# A nanobody against a DUF7674 domain-containing protein

The target is a DUF7674 domain-containing protein from Mucilaginibacter auburnensis.

Target sequence: MVPEYNYESNAFKDDGIYLFMNDFASTLAESIKQDPNSHFVSNSFNYINTIGERSDPDVINLINVGIIEILYTEQSLSRAFIAMRLSEKLSVLFHAWSEHYR

Starting nanobody, numbered sequentially along the chain: QVQLVESGGGLVQAGGSLRLSCAASRSISIIFYMGWYRQAPGKQRELVADISIFGSTKYADSVKGRFTIARDNAKNTAYLQMNSLKPEDTAVYYCNAEVLGDTVEELWGQGTQVTVSS

Co-folded model of the target and the binder:
Amino acid sequence: MVPEYNYESNAFKDDGIYLFMNDFASTLAESIKQDPNSHFVSNSFNYINTIGERSDPDVINLINVGIIEILYTEQSLSRAFIAMRLSEKLSVLFHAWSEHYR
Amino acid sequence: QVQLVESGGGLVQAGGSLRLSCAASRSISIIFYMGWYRQAPGKQRELVADISIFGSTKYADSVKGRFTIARDNAKNTAYLQMNSLKPEDTAVYYCNAEVLGDTVEELWGQGTQVTVSS
């Protein structure tokens, strides 16, 4: 059974921000499929991890919903591969999506 | 290419004030954090202050109560108001921005000298 996806508040539903973040996440997913060892892939994970280590919980939630969730739900990618490239903090958030998706 | 444009700085007497500005080019889609680091001769670069896209601030202990960071998201600009300046605040101040997009993961300004004389 797939859990129903719930939307966040209007402050985090700005179409420009979410569209950009979802586009980035989709590009990263496609890049992993084509060459998981590319500079773009490694730089993208380093970038996500750097922002995710900062302390503002609203920024962390933006990363989690806008990028991490998209990576979790990408069926063609190995979840182990993604988790291995995420920081410890973000890997916890990544695995928490199992509460909502198969 | 995305750039940070810094302004402000200069020479000021102890007890005085300066205001630094840092503007990012309009090609950046999301700027998660903007802020300043500083580096004095012979010391490591240290965080002075930063501010998130949502307005959450962080300050080095040595500047709390004297420095205030603010941000105008519409202009992609951050401001550092520096009051009650001390000679130990003398350093090169570097604007920093952490962005997400097709740009680099960190942007740095060229640096602005702040000199506080006794």

All structures and outcomes here are computed predictions, and none has been checked by experiment.

## CDR1 and CDR3 at the target's helices

The first trial, Ile30Phe in the binder's CDR1, seemed to hurt predicted binding. Ile30 had rested against target Ile17, Phe20 and Met21, but with phenylalanine there the model could not place the binder reliably. The patch is hydrophobic and so are both side chains, which suggested that shape mattered more than greasiness alone. The starting design remained the baseline.

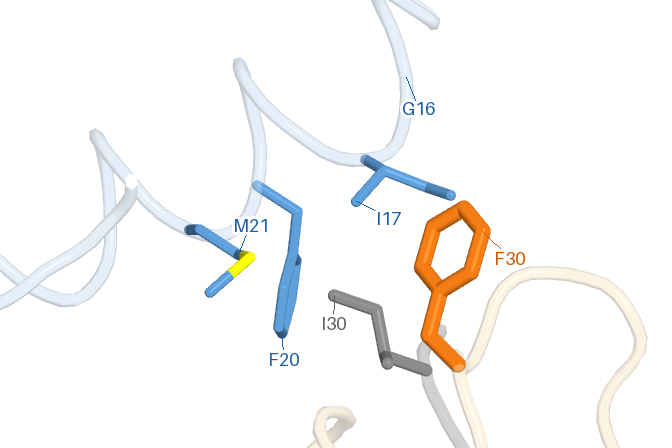
Ile30Phe overlaid on the earlier pose, with the old side chain gray, the new one orange and target Ile17, Phe20 and Met21 blue. Throughout, dashed lines are the polar contacts of just the one model drawn; the text counts only contacts that most of the models share.

Leu100Phe/Glu105Gln, within CDR3, was predicted to disfavor binding. Leu100 had lain against target Met21 and Phe24, and the phenylalanine kept both while also reaching Phe20 and Ile67. Binder position 105 only grazed target Tyr47, before and after. The wider hydrophobic contact did not explain the loss, and neither mutation could be blamed individually.

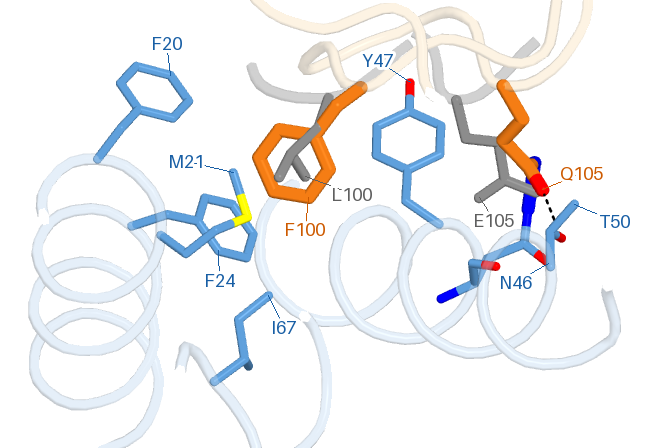
Leu100Phe/Glu105Gln with target Phe20, Met21, Phe24, Tyr47 and Ile67.

When Phe32Ser/Val104Ile was modeled, the complex was strongly destabilized, and no dependable pose emerged. Binder Phe32 had sat among target Met21, Ile51, Val59, Leu62 and Ile63, while Val104 had just brushed Tyr47. A small, polar serine would leave that hydrophobic pocket largely empty, making it the likelier culprit, although this trial could not separate the two mutations.

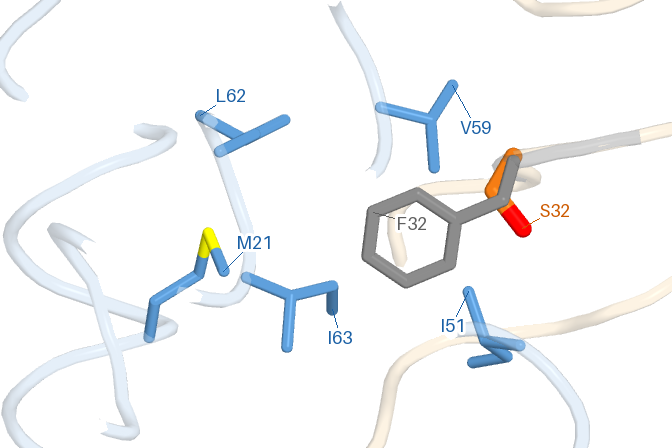
Phe32Ser overlaid on the earlier pose, among target Met21, Ile51, Val59, Leu62 and Ile63.

## The target's Arg54–Asp56 loop

The Asp50Ala variant, in CDR2, was compared with the baseline, and its predicted binding was judged far worse. Binder Asp50 had formed a salt bridge with target Arg54. Alanine has no charge to offer the arginine, and the model no longer settled on a binding mode, so this ion pair probably helped anchor the nanobody.

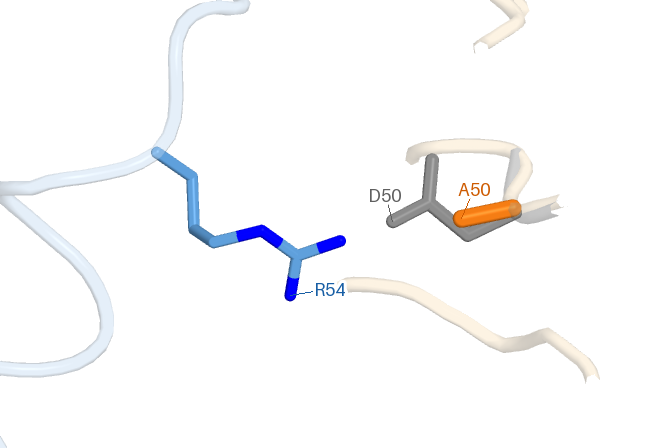
Asp50Ala overlaid on the earlier pose, beside target Arg54.

Tyr33Val was expected to bind the target much more weakly. The binder's tyrosine had leaned on target Arg54, Asp56 and Val59 and made a hydrogen bond to the backbone of Asp56. The variant's placement was uncertain. Valine is much shorter and lacks a hydroxyl, so it presumably could supply neither the broad ring surface nor the polar link.

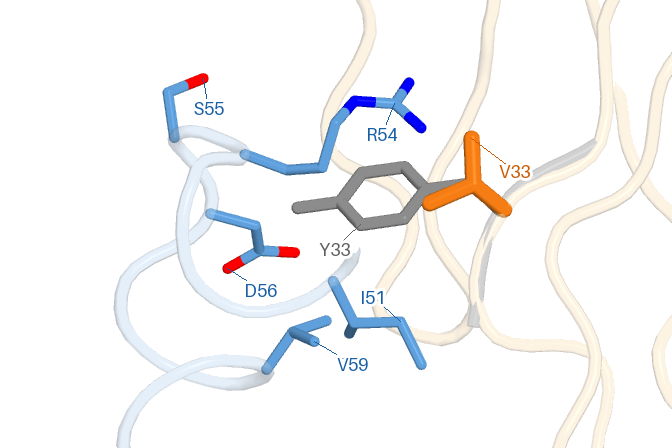
Tyr33Val overlaid on the earlier pose, near target Arg54, Asp56 and Val59.

## Around target Met21

Per the model, Ile30Leu probably lowered affinity by a large margin. The binder's contacts with target Ile17, Phe20 and Met21 gave way to an unreliable pose, even though leucine is the same size as isoleucine. Since phenylalanine had also lost here, the position may depend on isoleucine's branch next to the backbone, either to fit the patch or to shape CDR1.

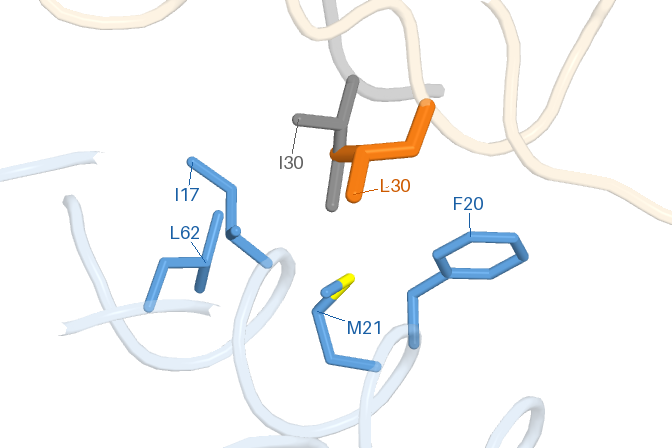
Ile30Leu with target Ile17, Phe20, Met21 and Leu62.

The Leu100Ile/Asp102Val change seemed to hurt badly, leaving the model without a convincing complex. Binder Leu100 had touched target Met21 and Phe24, whereas Asp102 had no consistent partner. Moving the branch point at 100 may have spoiled the fit, or valine at 102 may have changed how CDR3 folded. The paired result could not distinguish these possibilities.

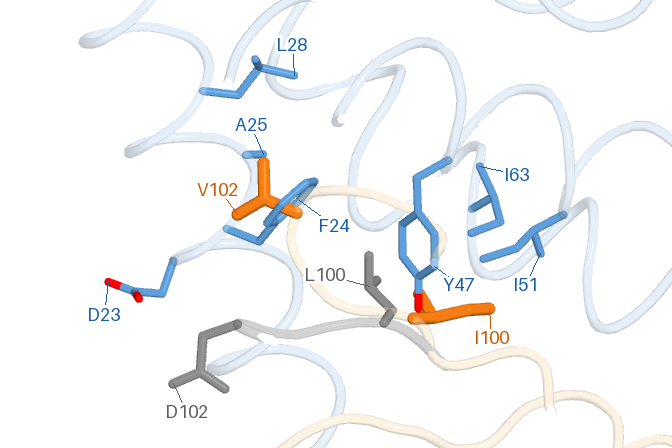
Leu100Ile/Asp102Val overlaid on the earlier pose, near target residues including Phe24, Leu28 and Tyr47.

## Target Asp56, Arg54 and the neighboring helices

Ser52Leu, in CDR2, was predicted to strongly disfavor binding. The binder's serine had nestled against target Asp56 and hydrogen-bonded to it, while the leucine variant could not be positioned with confidence. A bulky hydrocarbon beside a carboxylate is a poor match, and it likely crowded the site as well as removing the bond.

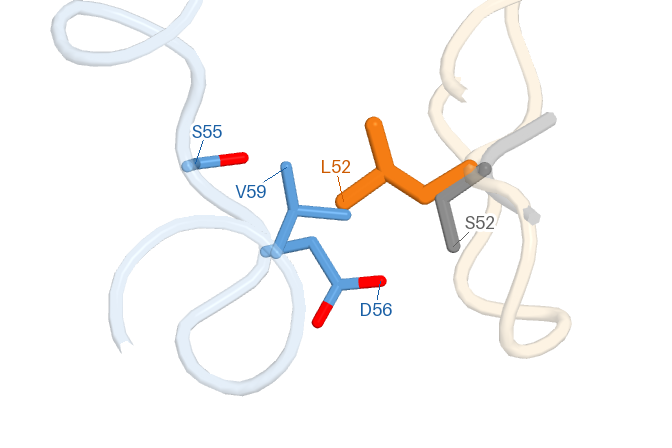
Ser52Leu overlaid on the earlier pose, beside target Ser55, Asp56 and Val59.

Modeling Phe32Val/Ser56Thr gave a less stable complex. Binder Val32 still reached target Ile51 and Val59 but not Met21, Leu62 or Ile63, and Thr56 touched target Asp56 as the serine had. The nanobody shifted, bringing its Ile53 against target Ile17, while Tyr33 lost its hydrogen bond and Ser52 its close fit to Asp56. Like the earlier serine, valine looked too small for the pocket, though again a second mutation was present.

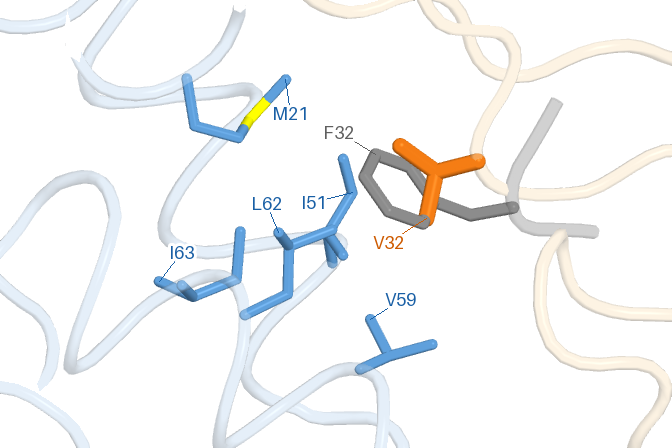
Phe32Val with target Met21, Ile51, Val59, Leu62 and Ile63.

The Ser29Pro/Glu98Phe variant was set against the baseline, and its predicted binding was judged better. Binder Ser29 had made no lasting contact, but proline met target Phe20. At binder position 98, a salt bridge to target Arg54 was traded for a ring lying against Thr50, Ile51 and Arg54. The pose moved, costing Tyr33 its hydrogen bond and loosening Ser52 and Ser56 from target Asp56.

The added nonpolar contact apparently outweighed those losses, helped perhaps by the way aromatic rings can lie along an arginine. The credit could not be divided, and both mutations went into the new baseline.

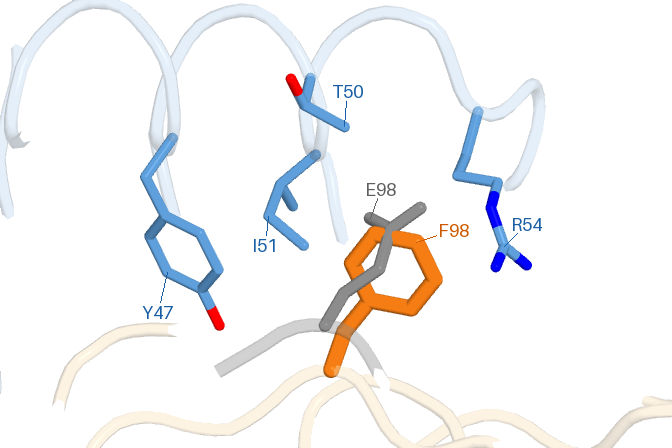
Glu98Phe with target Tyr47, Thr50, Ile51 and Arg54.

Phe54Val/Lys58Asn was expected to bind far less well than this baseline, and it produced no trustworthy pose. Binder Phe54 had covered target Asp58, Val59 and Leu62, while binder Lys58 had no regular contact. Losing the ring was the more obvious explanation, but an indirect effect of the asparagine remained possible.

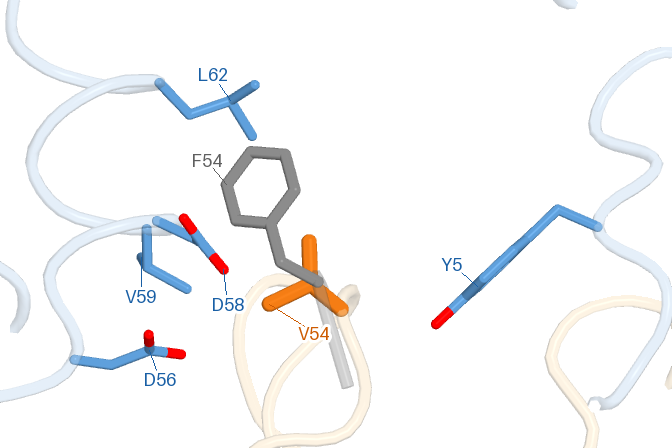
Phe54Val with target Tyr5, Asp56, Asp58, Val59 and Leu62.

## CDR3 along target Tyr47, and CDR2 beside Asp56

According to the model, Val99Ala probably boosted affinity. Binder residue 99 hydrogen-bonded to target Tyr47 through its backbone, so alanine kept that link. Elsewhere, Tyr33 lost some side-chain contact with target Asp56 but regained its hydrogen bond to that residue's backbone, and Ser52 and Ser56 closed in on it again. The smaller side chain may have let the binder seat more comfortably. Ala99 joined the baseline.

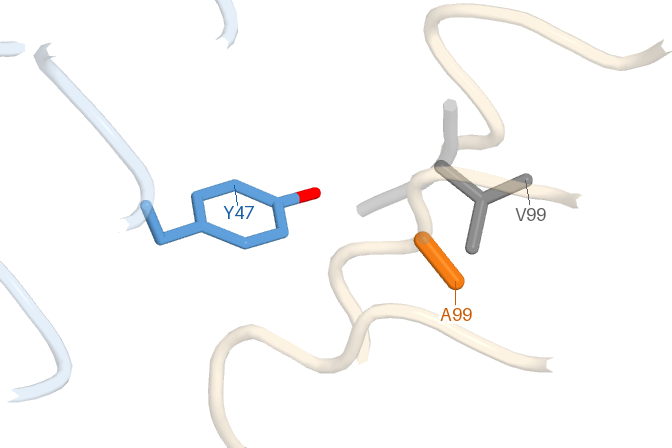
Val99Ala beside target Tyr47.

The Ser56Ile/Phe98Asn change seemed to do a great deal of harm to predicted binding. Binder Ile56 still touched target Asp56, now setting a hydrophobic group against a charge. Phe98 had spanned target Tyr47, Thr50, Ile51 and Arg54, whereas asparagine lost Thr50 and hydrogen-bonded to Arg54. Binder Phe54 also left target Phe12. Either mutation could have been responsible, but as with the original glutamate, a polar bond from position 98 did not go with the better design.

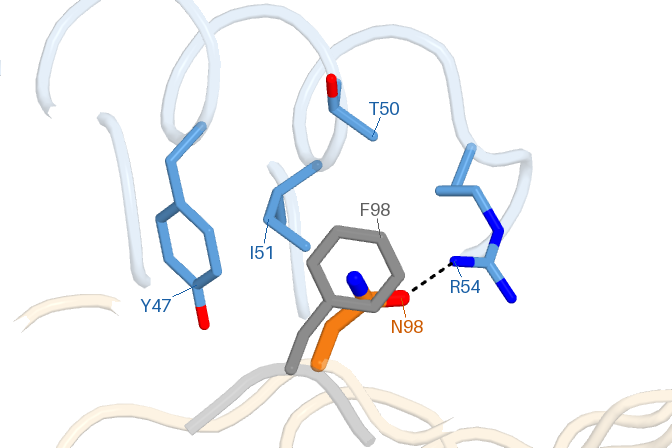
Phe98Asn with target Tyr47, Thr50, Ile51 and Arg54.

Phe54Val, this time alone, was predicted to disfavor binding. In this baseline the binder's ring reached target Tyr5, Tyr7 and Phe12 as well as Asp58, Val59 and Leu62, and valine retained only Asp58. Binder Tyr33 moved closer to target Asp56, but Ser56 drew away from it and Phe32 lost Leu62. Shrinking position 54 was therefore costly in itself, probably because valine could not cover the hydrophobic surface.

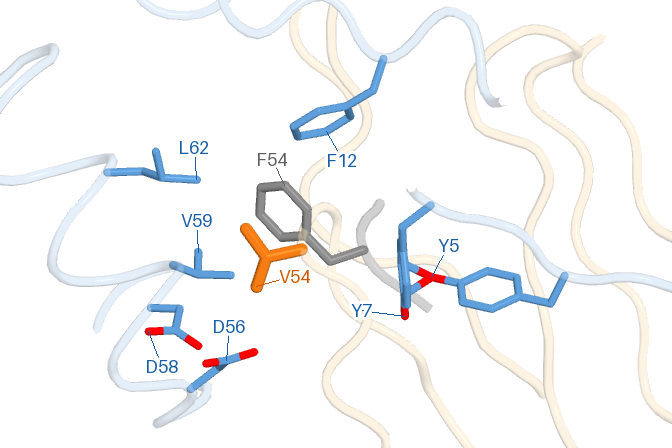
Phe54Val with target Tyr5, Tyr7, Phe12, Asp58, Val59 and Leu62.

When Val104Ile was modeled on its own, the complex was stabilized. Binder Val104 had by now come to rest on target Phe24 and Tyr47, and isoleucine extended to Ser44, Ile48 and Ile51 too. Binder Thr103 picked up target Phe40 and Glu106 picked up Tyr47, although Ala99 lost its backbone hydrogen bond.

The extra carbon appeared to fill a mostly hydrophobic groove, and Ile104 entered the baseline. This also pointed to Phe32Ser as the problem in their earlier pairing, though the surrounding sequence had changed since.

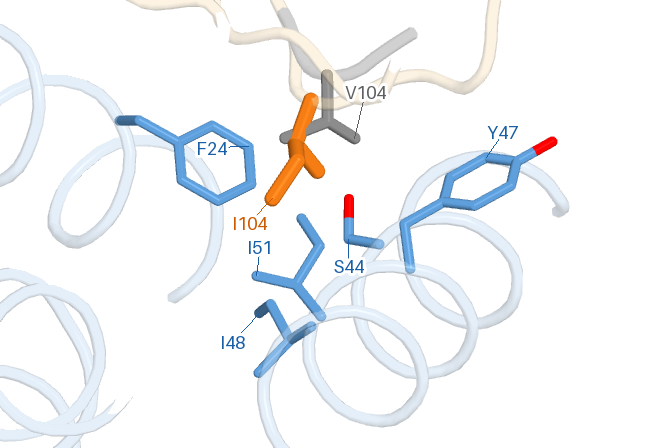
Val104Ile with target Phe24, Ser44, Tyr47, Ile48 and Ile51.

## The edges of the CDR3 and CDR2 contacts

Against that baseline, the predicted binding of Gly101Asp was judged about equal. The binder's glycine had no stable contact, and aspartate only skimmed target Phe20. The charge probably stayed exposed to water, where it made little difference. The mutation was not kept.

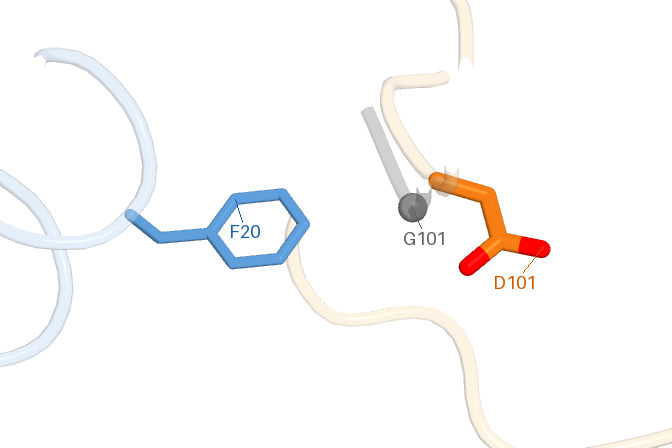
Gly101Asp near target Phe20.

Ser52Gly was expected to bind the target less well. Without a side chain, binder position 52 lost its hydrogen bond and its steady contact with target Asp56. Binder Ser56 formed a hydrogen bond to that aspartate instead, but fitted against it less closely, and Tyr33 lost its bond to the backbone. With leucine and glycine both worse, the site seemed to call for a small hydrogen-bond donor.

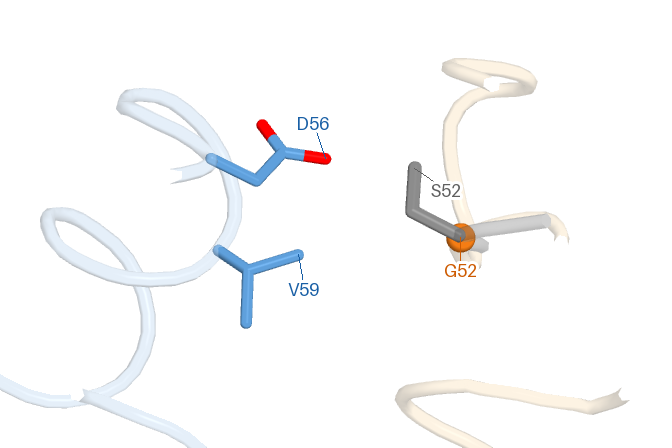
Ser52Gly beside target Asp56 and Val59.

Per the model, Asp102Gly/Thr103Pro probably left affinity about the same. Binder position 102 went from no regular contact to a faint one with target Phe24. Thr103 had rested on target Phe40, while proline only brushed Phe24 and Phe40, and binder Ile104 withdrew from Ser44, Ile48 and Ile51. The contacts did not explain why those losses cost so little. The baseline stayed unchanged.

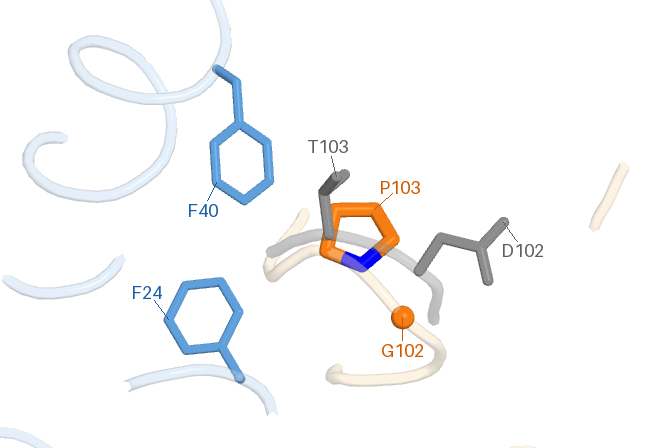
Asp102Gly/Thr103Pro with target Phe24 and Phe40.

## The whole interface

The best design carried Ser29Pro/Glu98Phe/Val99Ala/Val104Ile. It was predicted to bind far better than the starting nanobody, with a confidently modeled interface.

Final sequence: QVQLVESGGGLVQAGGSLRLSCAASRSIPIIFYMGWYRQAPGKQRELVADISIFGSTKYADSVKGRFTIARDNAKNTAYLQMNSLKPEDTAVYYCNAFALGDTIEELWGQGTQVTVSS

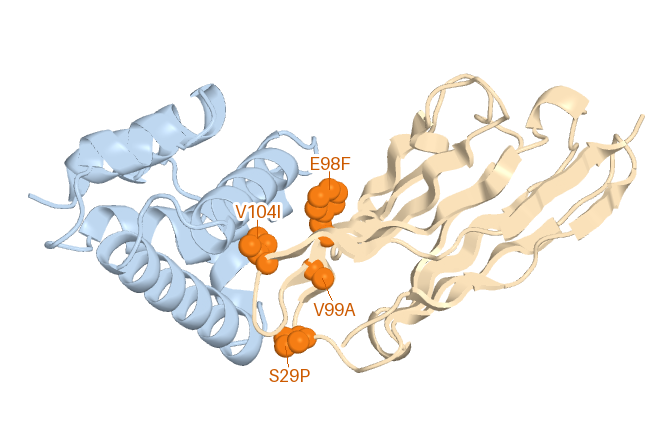
The final complex, with the target pale blue, the binder pale orange and the side chains that differ from the start as orange spheres.

On the target's helices, the predictions favored hydrophobic side chains of particular shapes. Binder Phe32 filled the pocket formed by target Met21, Ile51, Val59, Leu62 and Ile63, and Phe54 covered Asp58, Val59 and Leu62. Binder Ile30 suited target Ile17 and Met21, Leu100 suited Met21 and Phe24, and Ile104 lay between Phe24, Tyr47 and Ile48. Phe98, across target Tyr47, Thr50, Ile51 and Arg54, was favored together with Pro29 against Phe20. A small alanine was preferred to valine at binder position 99.

At the target's loop, the predictions favored polar partners: an acidic Asp50 for Arg54, a small donor, Ser52, for Asp56, and Tyr33 with both a ring and a hydrogen bond to the Asp56 backbone. Binder Tyr37, in the framework, also hydrogen-bonded to target Arg54 in the final model.

The predictions argued against shrinking the binder's aromatic residues, removing the charge at 50, enlarging or removing the side chain at 52, and assuming that similar hydrophobic residues were interchangeable at 30. Binder positions 101 to 103 tolerated some changes without any predicted gain.